The site on this bacterial nucleotidyltransferase domain-containing protein posed a mixed chemical problem. Exposed leucine and aromatic side chains lay among aspartates and arginines, so a binder had to cover oily surface without stranding nearby charges away from water or a partner.

The target sequence was: MILKGAKKRHQRLEEELRRLLPLLRRHPRVRRVILFGSLAKGVVGLASDIDLIVVMETSKRFLDRLDEIYRFLEPKVALDLLVYTPEEFERMRRGNPFVRAALKEGEVLYEADP

The starting minibinder, 73 residues long, was: MSPEARAALEALKVAAEVLNNWETVPREEAERAFMTLLRAYRALVKAGPSPEEREVIDRAREVIDVFLENLEF

Co-folded model of the target and the binder:
Amino acid sequence: MILKGAKKRHQRLEEELRRLLPLLRRHPRVRRVILFGSLAKGVVGLASDIDLIVVMETSKRFLDRLDEIYRFLEPKVALDLLVYTPEEFERMRRGNPFVRAALKEGEVLYEADP
Amino acid sequence: MSPEARAALEALKVAAEVLNNWETVPREEAERAFMTLLRAYRALVKAGPSPEEREVIDRAREVIDVFLENLEF
């Protein structure tokens, strides 16, 4: 049997997620972390990335939040990141088809207590 | 021009077409254009853009902001 590179990629993505998640849990303004995409579905290919939605309390504009979290995490694999405020997330969960699909197939990895 | 910048310019072209036709473009198509542009922007930023390529980054940021402000992404 030939060892598939996709399984090695899958292991690498999971190892990186294990490194990233504690960092996000310690961030004072992060309220929720949701994994979506191919890793959440267990269908990892050679080009697969980590896909995360981060819900964070912030007054920053969308791209500035992304820049902040990317610098904070310093990801070692490709990371697709979307960062919403709690209010934005609640709106998008109800009305945004992309976010609804991501939540349907995704996994909540962290949720802060009220 | 780097592959990252070339990809960003292609993503910008598609995104501009979506914005010019937003009233008739299916939501799913607009979402794909937005995500493609966002990914290309991040890849170019990570790659360390040349001075020439910084203009591409600035255009990408502007277009992404238009999507966010007007199409509820």

All structures and binding effects described here, however plausible, were computed rather than measured.

At the start, the binder's second helix laid Met35 and Leu38 against hydrophobic target residues and paired Arg39 with target Asp80. Its third helix covered target Phe62 and Leu63, with salt bridges alongside. Each design was made from the baseline, meaning the best sequence so far, and its edits were carried forward only if it ranked higher.

## Design 1: Arg27 to Ala

Benchmarked against the baseline, the Arg27 to Ala variant ranked about equally for predicted binding. Arg27, in the second helix, had only grazed target Asn96 and Pro97, and alanine made no lasting contact. Binder Met35 picked up packing against target Asp80. The arginine seemed to contribute little.

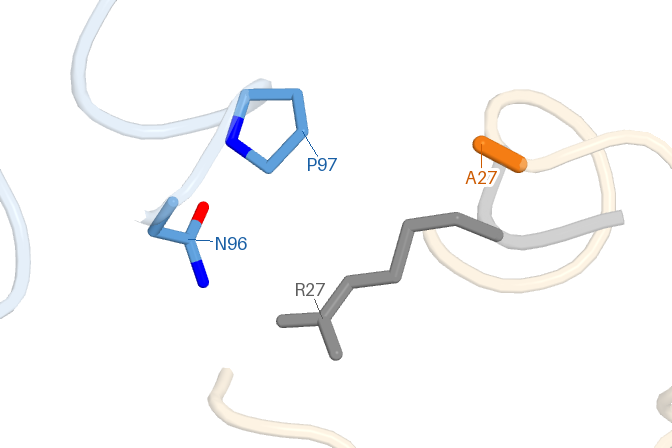
Arg27 to Ala beside target Asn96 and Pro97, with the old side chain gray, the new one orange and target residues blue. In every panel, a dashed line is a polar contact in that particular model; the description keeps to bonds found in a majority of the models.

## Design 2: Ile64 to Leu and Glu72 to Phe

With Ile64 to Leu and Glu72 to Phe in place, the target was predicted to be engaged about as well as before. Leu64, in the third helix, still met target Leu63. In the binder's tail, Phe72 traded a backbone hydrogen bond with target Asn96 for one with Tyr84 and rested on Phe98. Binder Leu68 and Phe73 gained packing while Leu38 and Tyr41 lost some, so the changes may have cancelled out.

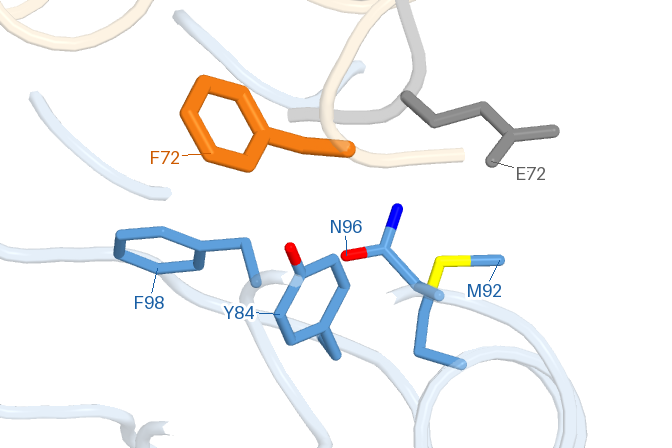
Glu72 to Phe near target Tyr84, Asn96 and Phe98, with the old binder overlaid on the new pose.

## Design 3: Leu38 to Phe

In the Leu38 to Phe variant, predicted recognition of the target was poorer. Leucine had reached from the second helix to target Phe62 and Leu66, whereas the variant could not be placed reliably. Phenylalanine is also hydrophobic, so its larger, rigid ring probably fitted the space badly.

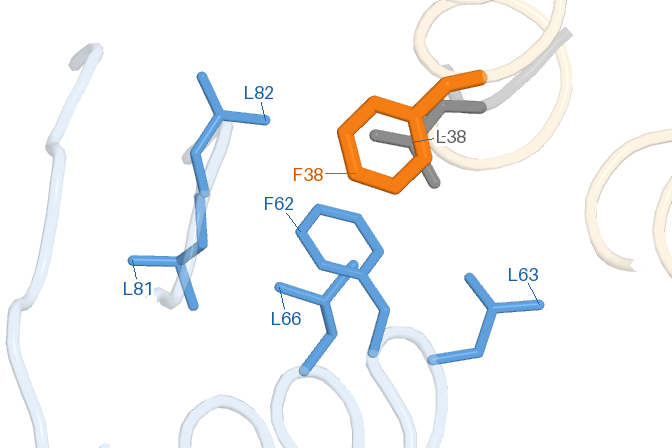
Leu38 to Phe among target Phe62, Leu63, Leu66, Leu81 and Leu82.

## Design 4: Arg27 to Phe and Arg39 to Asp

All told, the variant with Arg27 to Phe and Arg39 to Asp was predicted to bind more weakly. No dependable arrangement emerged. Arg39 had formed a salt bridge with target Asp80, so aspartate may have brought repulsion in place of attraction, although its effect could not be separated from that of the new ring at peripheral position 27.

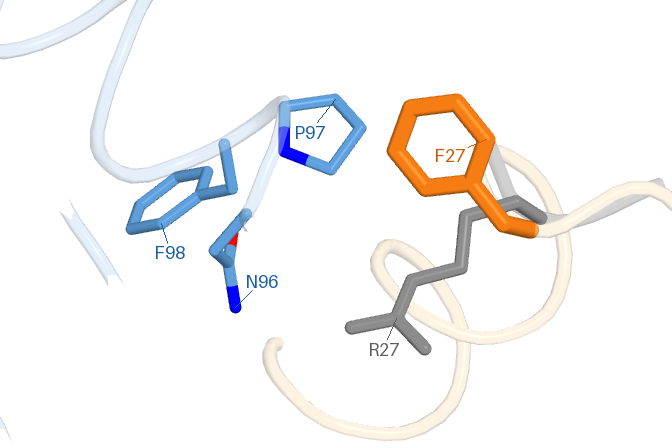
Arg27 to Phe near target Asn96, Pro97 and Phe98, with the variant overlaid on the earlier pose.

## Design 5: Asp65 to Ile and Glu72 to Ser

Against the baseline, the variant with Asp65 to Ile and Glu72 to Ser ranked about level for computed binding. Isoleucine gave up a salt bridge from the third helix to target Arg61, apparently at little cost in this setting. Serine preserved the hydrogen bond to target Asn96, as a bond made through the backbone can survive a change of side chain.

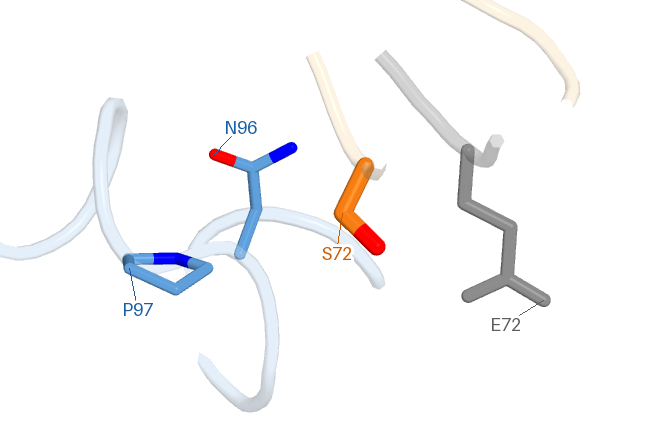
Glu72 to Ser beside target Asn96 and Pro97.

## Design 6: Arg42 to Lys and Glu72 to Asp

With Arg42 to Lys and Glu72 to Asp in place, modelled engagement was worse than the baseline's. Arg42, in the second helix, had lain against target Tyr70, and Glu72 had bonded to target Asn96; the variant's placement was uncertain. Both edits conserved charge. Lysine lacks arginine's flat guanidinium group, which suits aromatic rings, but neither edit was tested alone.

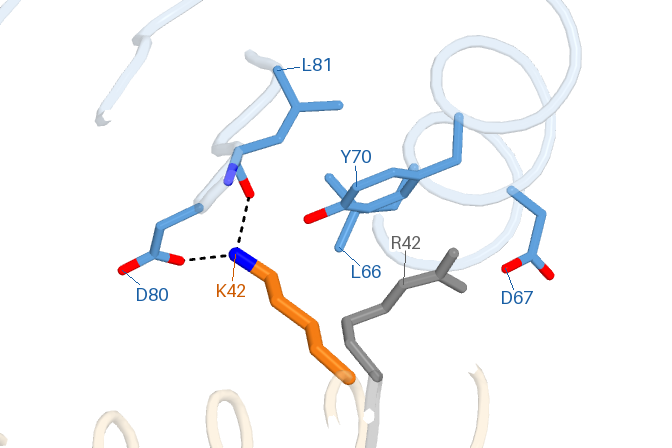
Arg42 to Lys near target Asp67, Tyr70 and Asp80.

## Design 7: Phe73 to Asn

In the Phe73 to Asn variant, predicted recognition was essentially intact. The binder's terminal phenylalanine had merely brushed target Tyr84, Met92 and Asn96, which might explain why a polar replacement was tolerated. The variant's geometry was unreliable, however, leaving that reading tentative.

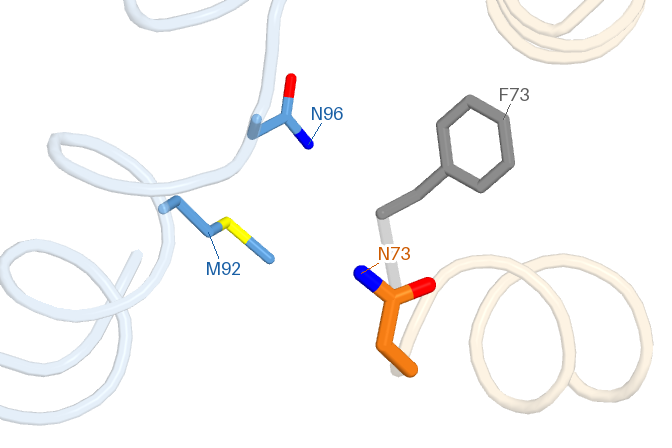
Phe73 to Asn near target Met92 and Asn96, with the variant overlaid on the earlier pose.

## Design 8: Leu68 to Phe

Overall, the Leu68 to Phe variant was predicted to bind more strongly. From the third helix, leucine had packed only against target Phe62. The ring kept that contact and extended to target Tyr84 and Glu88, while binder Phe34 also settled against Phe62. A broader side chain probably covered this aromatic patch more fully. The edit was carried forward into a new baseline.

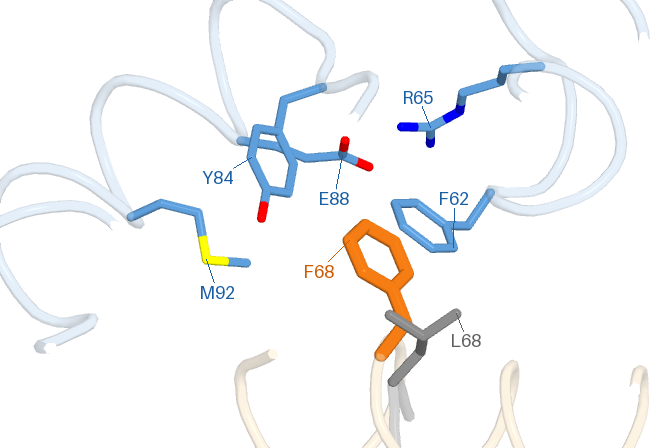
Leu68 to Phe among target Phe62, Arg65, Tyr84, Glu88 and Met92.

## Design 9: Arg27 to Ser and Leu38 to Asp

Benchmarked against the new baseline, the variant with Arg27 to Ser and Leu38 to Asp ranked far lower for predicted binding. It found no convincing position on the target. Since Arg27 had earlier seemed dispensable, the likelier cause was Asp38, which put a charge where leucine had met target Phe62. Burying a carboxylate without a partner is costly.

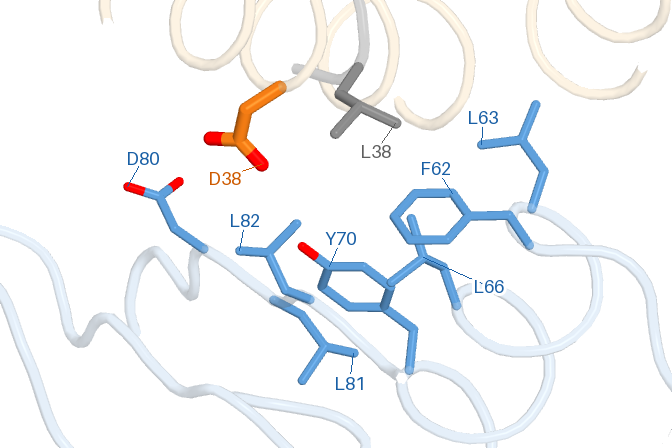
Leu38 to Asp near target Phe62, Leu63, Leu66, Asp80 and Leu82.

## Design 10: Val56 to Leu

With Val56 to Leu in place, the target was expected to be engaged about as well as by the baseline. Neither side chain, early in the third helix, kept contact with the target, consistent with a neutral exchange.

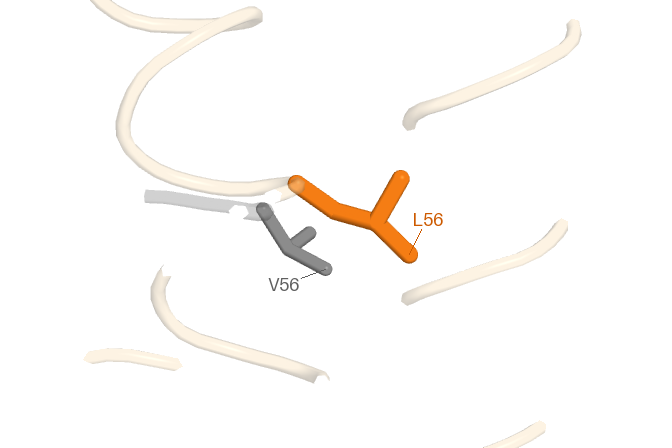
Val56 to Leu, with no target residue near enough to be drawn.

## Design 11: Phe68 to Trp

In the Phe68 to Trp variant, computed recognition was about the same. Tryptophan retained target Phe62 and Tyr84 but not Glu88, and binder Tyr41 lost a hydrogen bond to target Asp67. The patch seemed to accept a larger ring without rewarding it, so Phe68 stayed.

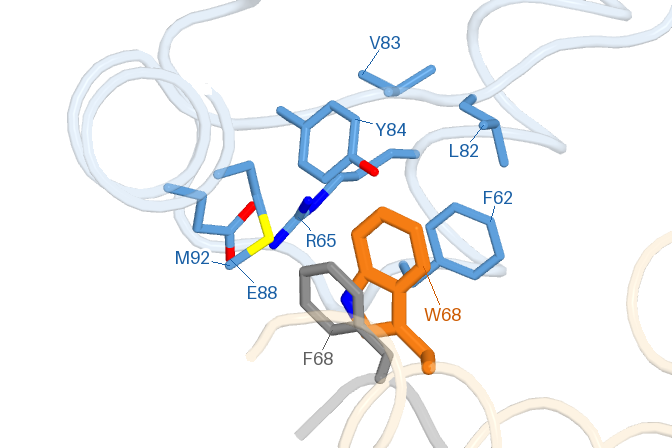
Phe68 to Trp near target Phe62, Tyr84, Glu88 and Met92.

## Design 12: Arg27 to Tyr and Leu38 to Ile

All told, the variant with Arg27 to Tyr and Leu38 to Ile was predicted to bind much like the baseline. Tyrosine hydrogen-bonded to target Asn96 and lay against Pro97 and Phe98, yet these added contacts brought no net gain. Isoleucine met target Phe62 and Leu66. Unlike phenylalanine or aspartate, it preserved both leucine's size and its oily character, which probably explained the tolerance.

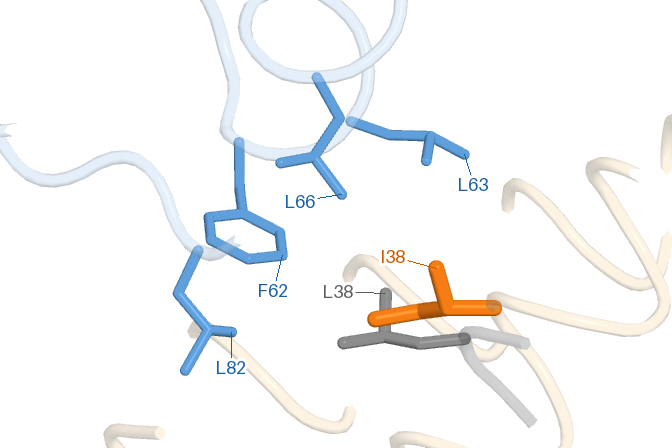
Leu38 to Ile among target Phe62, Leu63, Leu66 and Leu82.

## Design 13: Glu69 to Asp

Compared with the baseline, the Glu69 to Asp variant ranked about equally for modelled binding. In this baseline, the third-helix glutamate only skimmed target Arg61, whereas aspartate formed a salt bridge with it. Surface ion pairs often gain little over contact with water, which may have applied here.

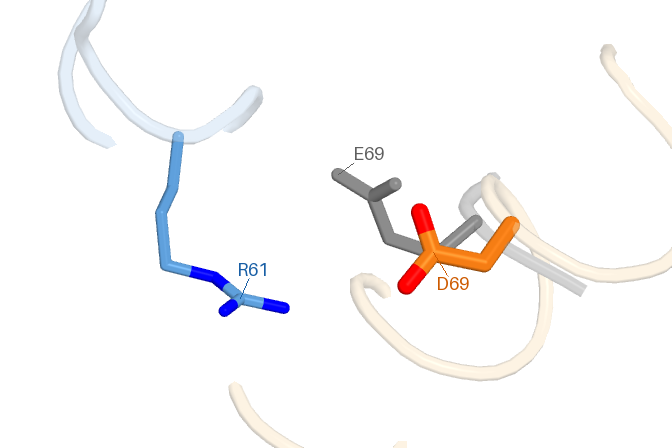
Glu69 to Asp beside target Arg61.

## Design 14: Val56 to Ile and Ile64 to Gly

With Val56 to Ile and Ile64 to Gly in place, predicted engagement was far better than the baseline's. Position 56 still made no steady contact, and glycine scarcely reached target Leu63, where isoleucine had packed. Elsewhere, binder Leu38 gained packing on that leucine, binder Arg42 formed a salt bridge with target Asp80, and binder Glu62 formed one with target Arg61. Binder Glu31 lost target Phe98.

Glycine usually destabilizes a helix, but removing bulk may have let the binder seat itself better. Design 10 hinted that position 56 mattered little, though neither edit was isolated. Both were carried forward.

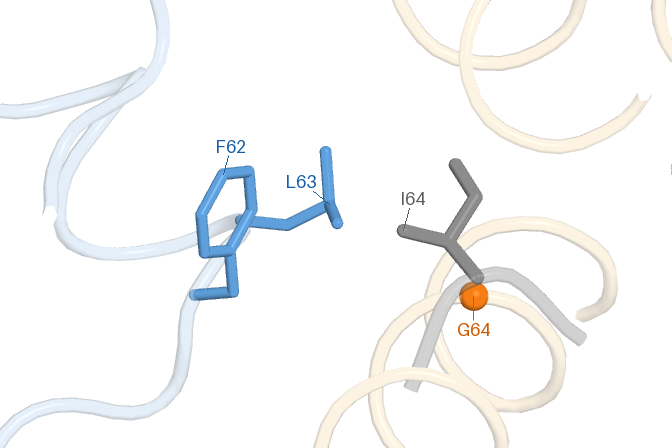
Ile64 to Gly beside target Phe62 and Leu63.

## Design 15: Tyr41 to Lys and Arg61 to Tyr

In the variant with binder Tyr41 to Lys and Arg61 to Tyr, predicted recognition was far poorer. From the second and third helices, both original residues had touched target Leu63. Tyr41 had also hydrogen-bonded to target Asp67, while binder Arg61 formed salt bridges with Asp64 and Asp67. The variant had no trustworthy placement, plausibly because this network was disrupted, though either edit could have been responsible.

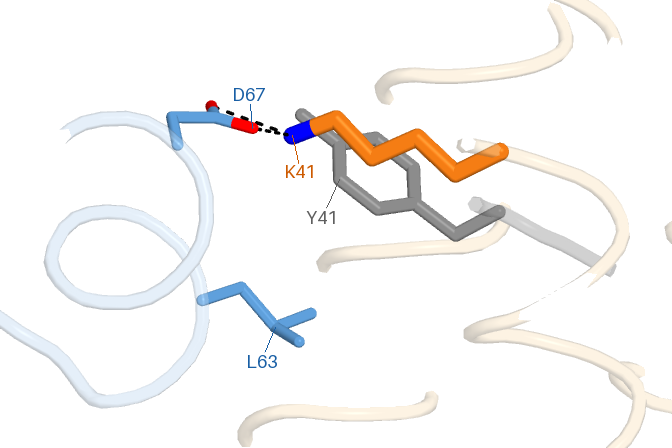
Tyr41 to Lys beside target Leu63 and Asp67.

## Design 16: Arg39 to Ser

On balance, the Arg39 to Ser variant was expected to bind about as strongly as the baseline. Serine surrendered the packing and salt bridge with target Asp80 and hardly reached it. Binder Arg42 also paired with Asp80 in this baseline, perhaps making Arg39 redundant. Unlike the aspartate in design 4, serine introduced no repelling charge.

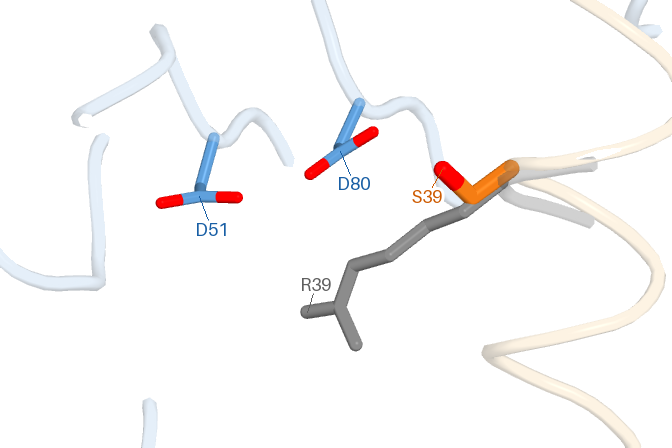
Arg39 to Ser near target Asp51 and Asp80.

## Design 17: Asp65 to Phe

Benchmarked against the baseline, the Asp65 to Phe variant ranked far lower for predicted binding. In this baseline, Asp65 nestled against target Arg61 and Leu63 and hydrogen-bonded to the backbone of Phe62 and Leu63. A phenyl ring cannot make those bonds, and the variant's position was unresolved. Isoleucine had been tolerated in design 5, before these bonds appeared, so the difference could reflect the aspartate's new role, the ring's bulk, or both.

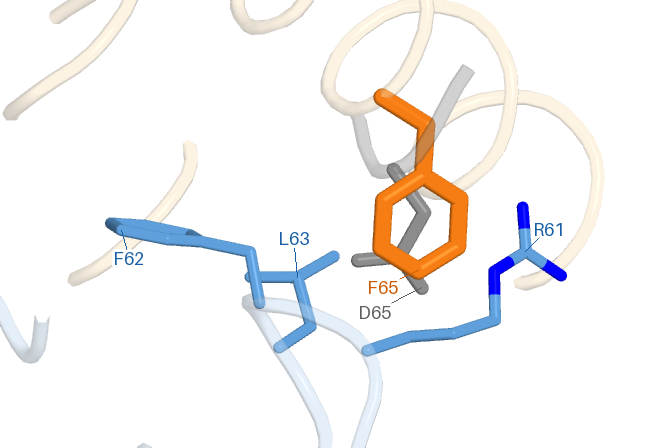
Asp65 to Phe beside target Arg61, Phe62 and Leu63.

## What the predictions favored

The best overall was design 14, which combined Val56 to Ile, Ile64 to Gly and Leu68 to Phe. It ranked far above the start for predicted binding, and its interface was modelled with confidence.

Its sequence was: MSPEARAALEALKVAAEVLNNWETVPREEAERAFMTLLRAYRALVKAGPSPEEREIIDRAREVGDVFFENLEF

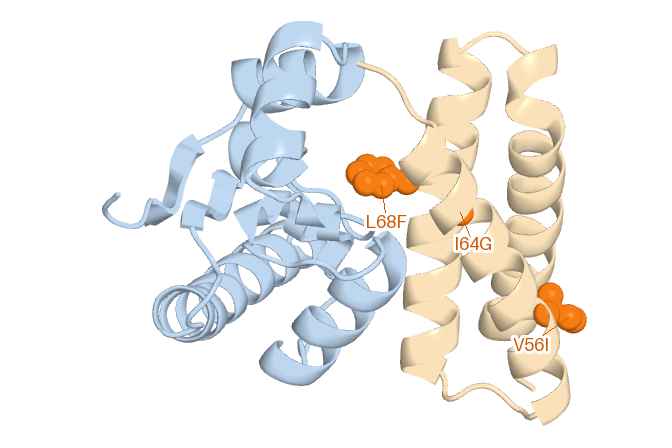
The whole final complex, with the target pale blue, the binder pale orange and side chains that differ from the start as orange spheres.

The predictions favored a closely fitted hydrophobic center. That meant a leucine-sized aliphatic side chain at binder position 38, against target Phe62, Leu63 and Leu66, and an aromatic ring at 68, reaching target Phe62 and Tyr84. Binder Phe34 and Met35 extended this surface but were never edited. Glycine at 64 was favored together with isoleucine at 56.

Around the center, the favored binder kept Tyr41 and Arg61 facing target Asp67, Arg42 meeting target Asp49, Tyr70 and Asp80, and Asp65 bonding to the target's backbone. Binder positions 27, 69, 72 and 73 each accepted some change without benefit, as did 39 with serine.

The predictions argued against a charge or a bulky ring at 38 and against phenylalanine at 65. Less certainly, because the edits came in pairs, they also disfavored an acid at 39, lysine at 42, and replacing binder Tyr41 and Arg61 together.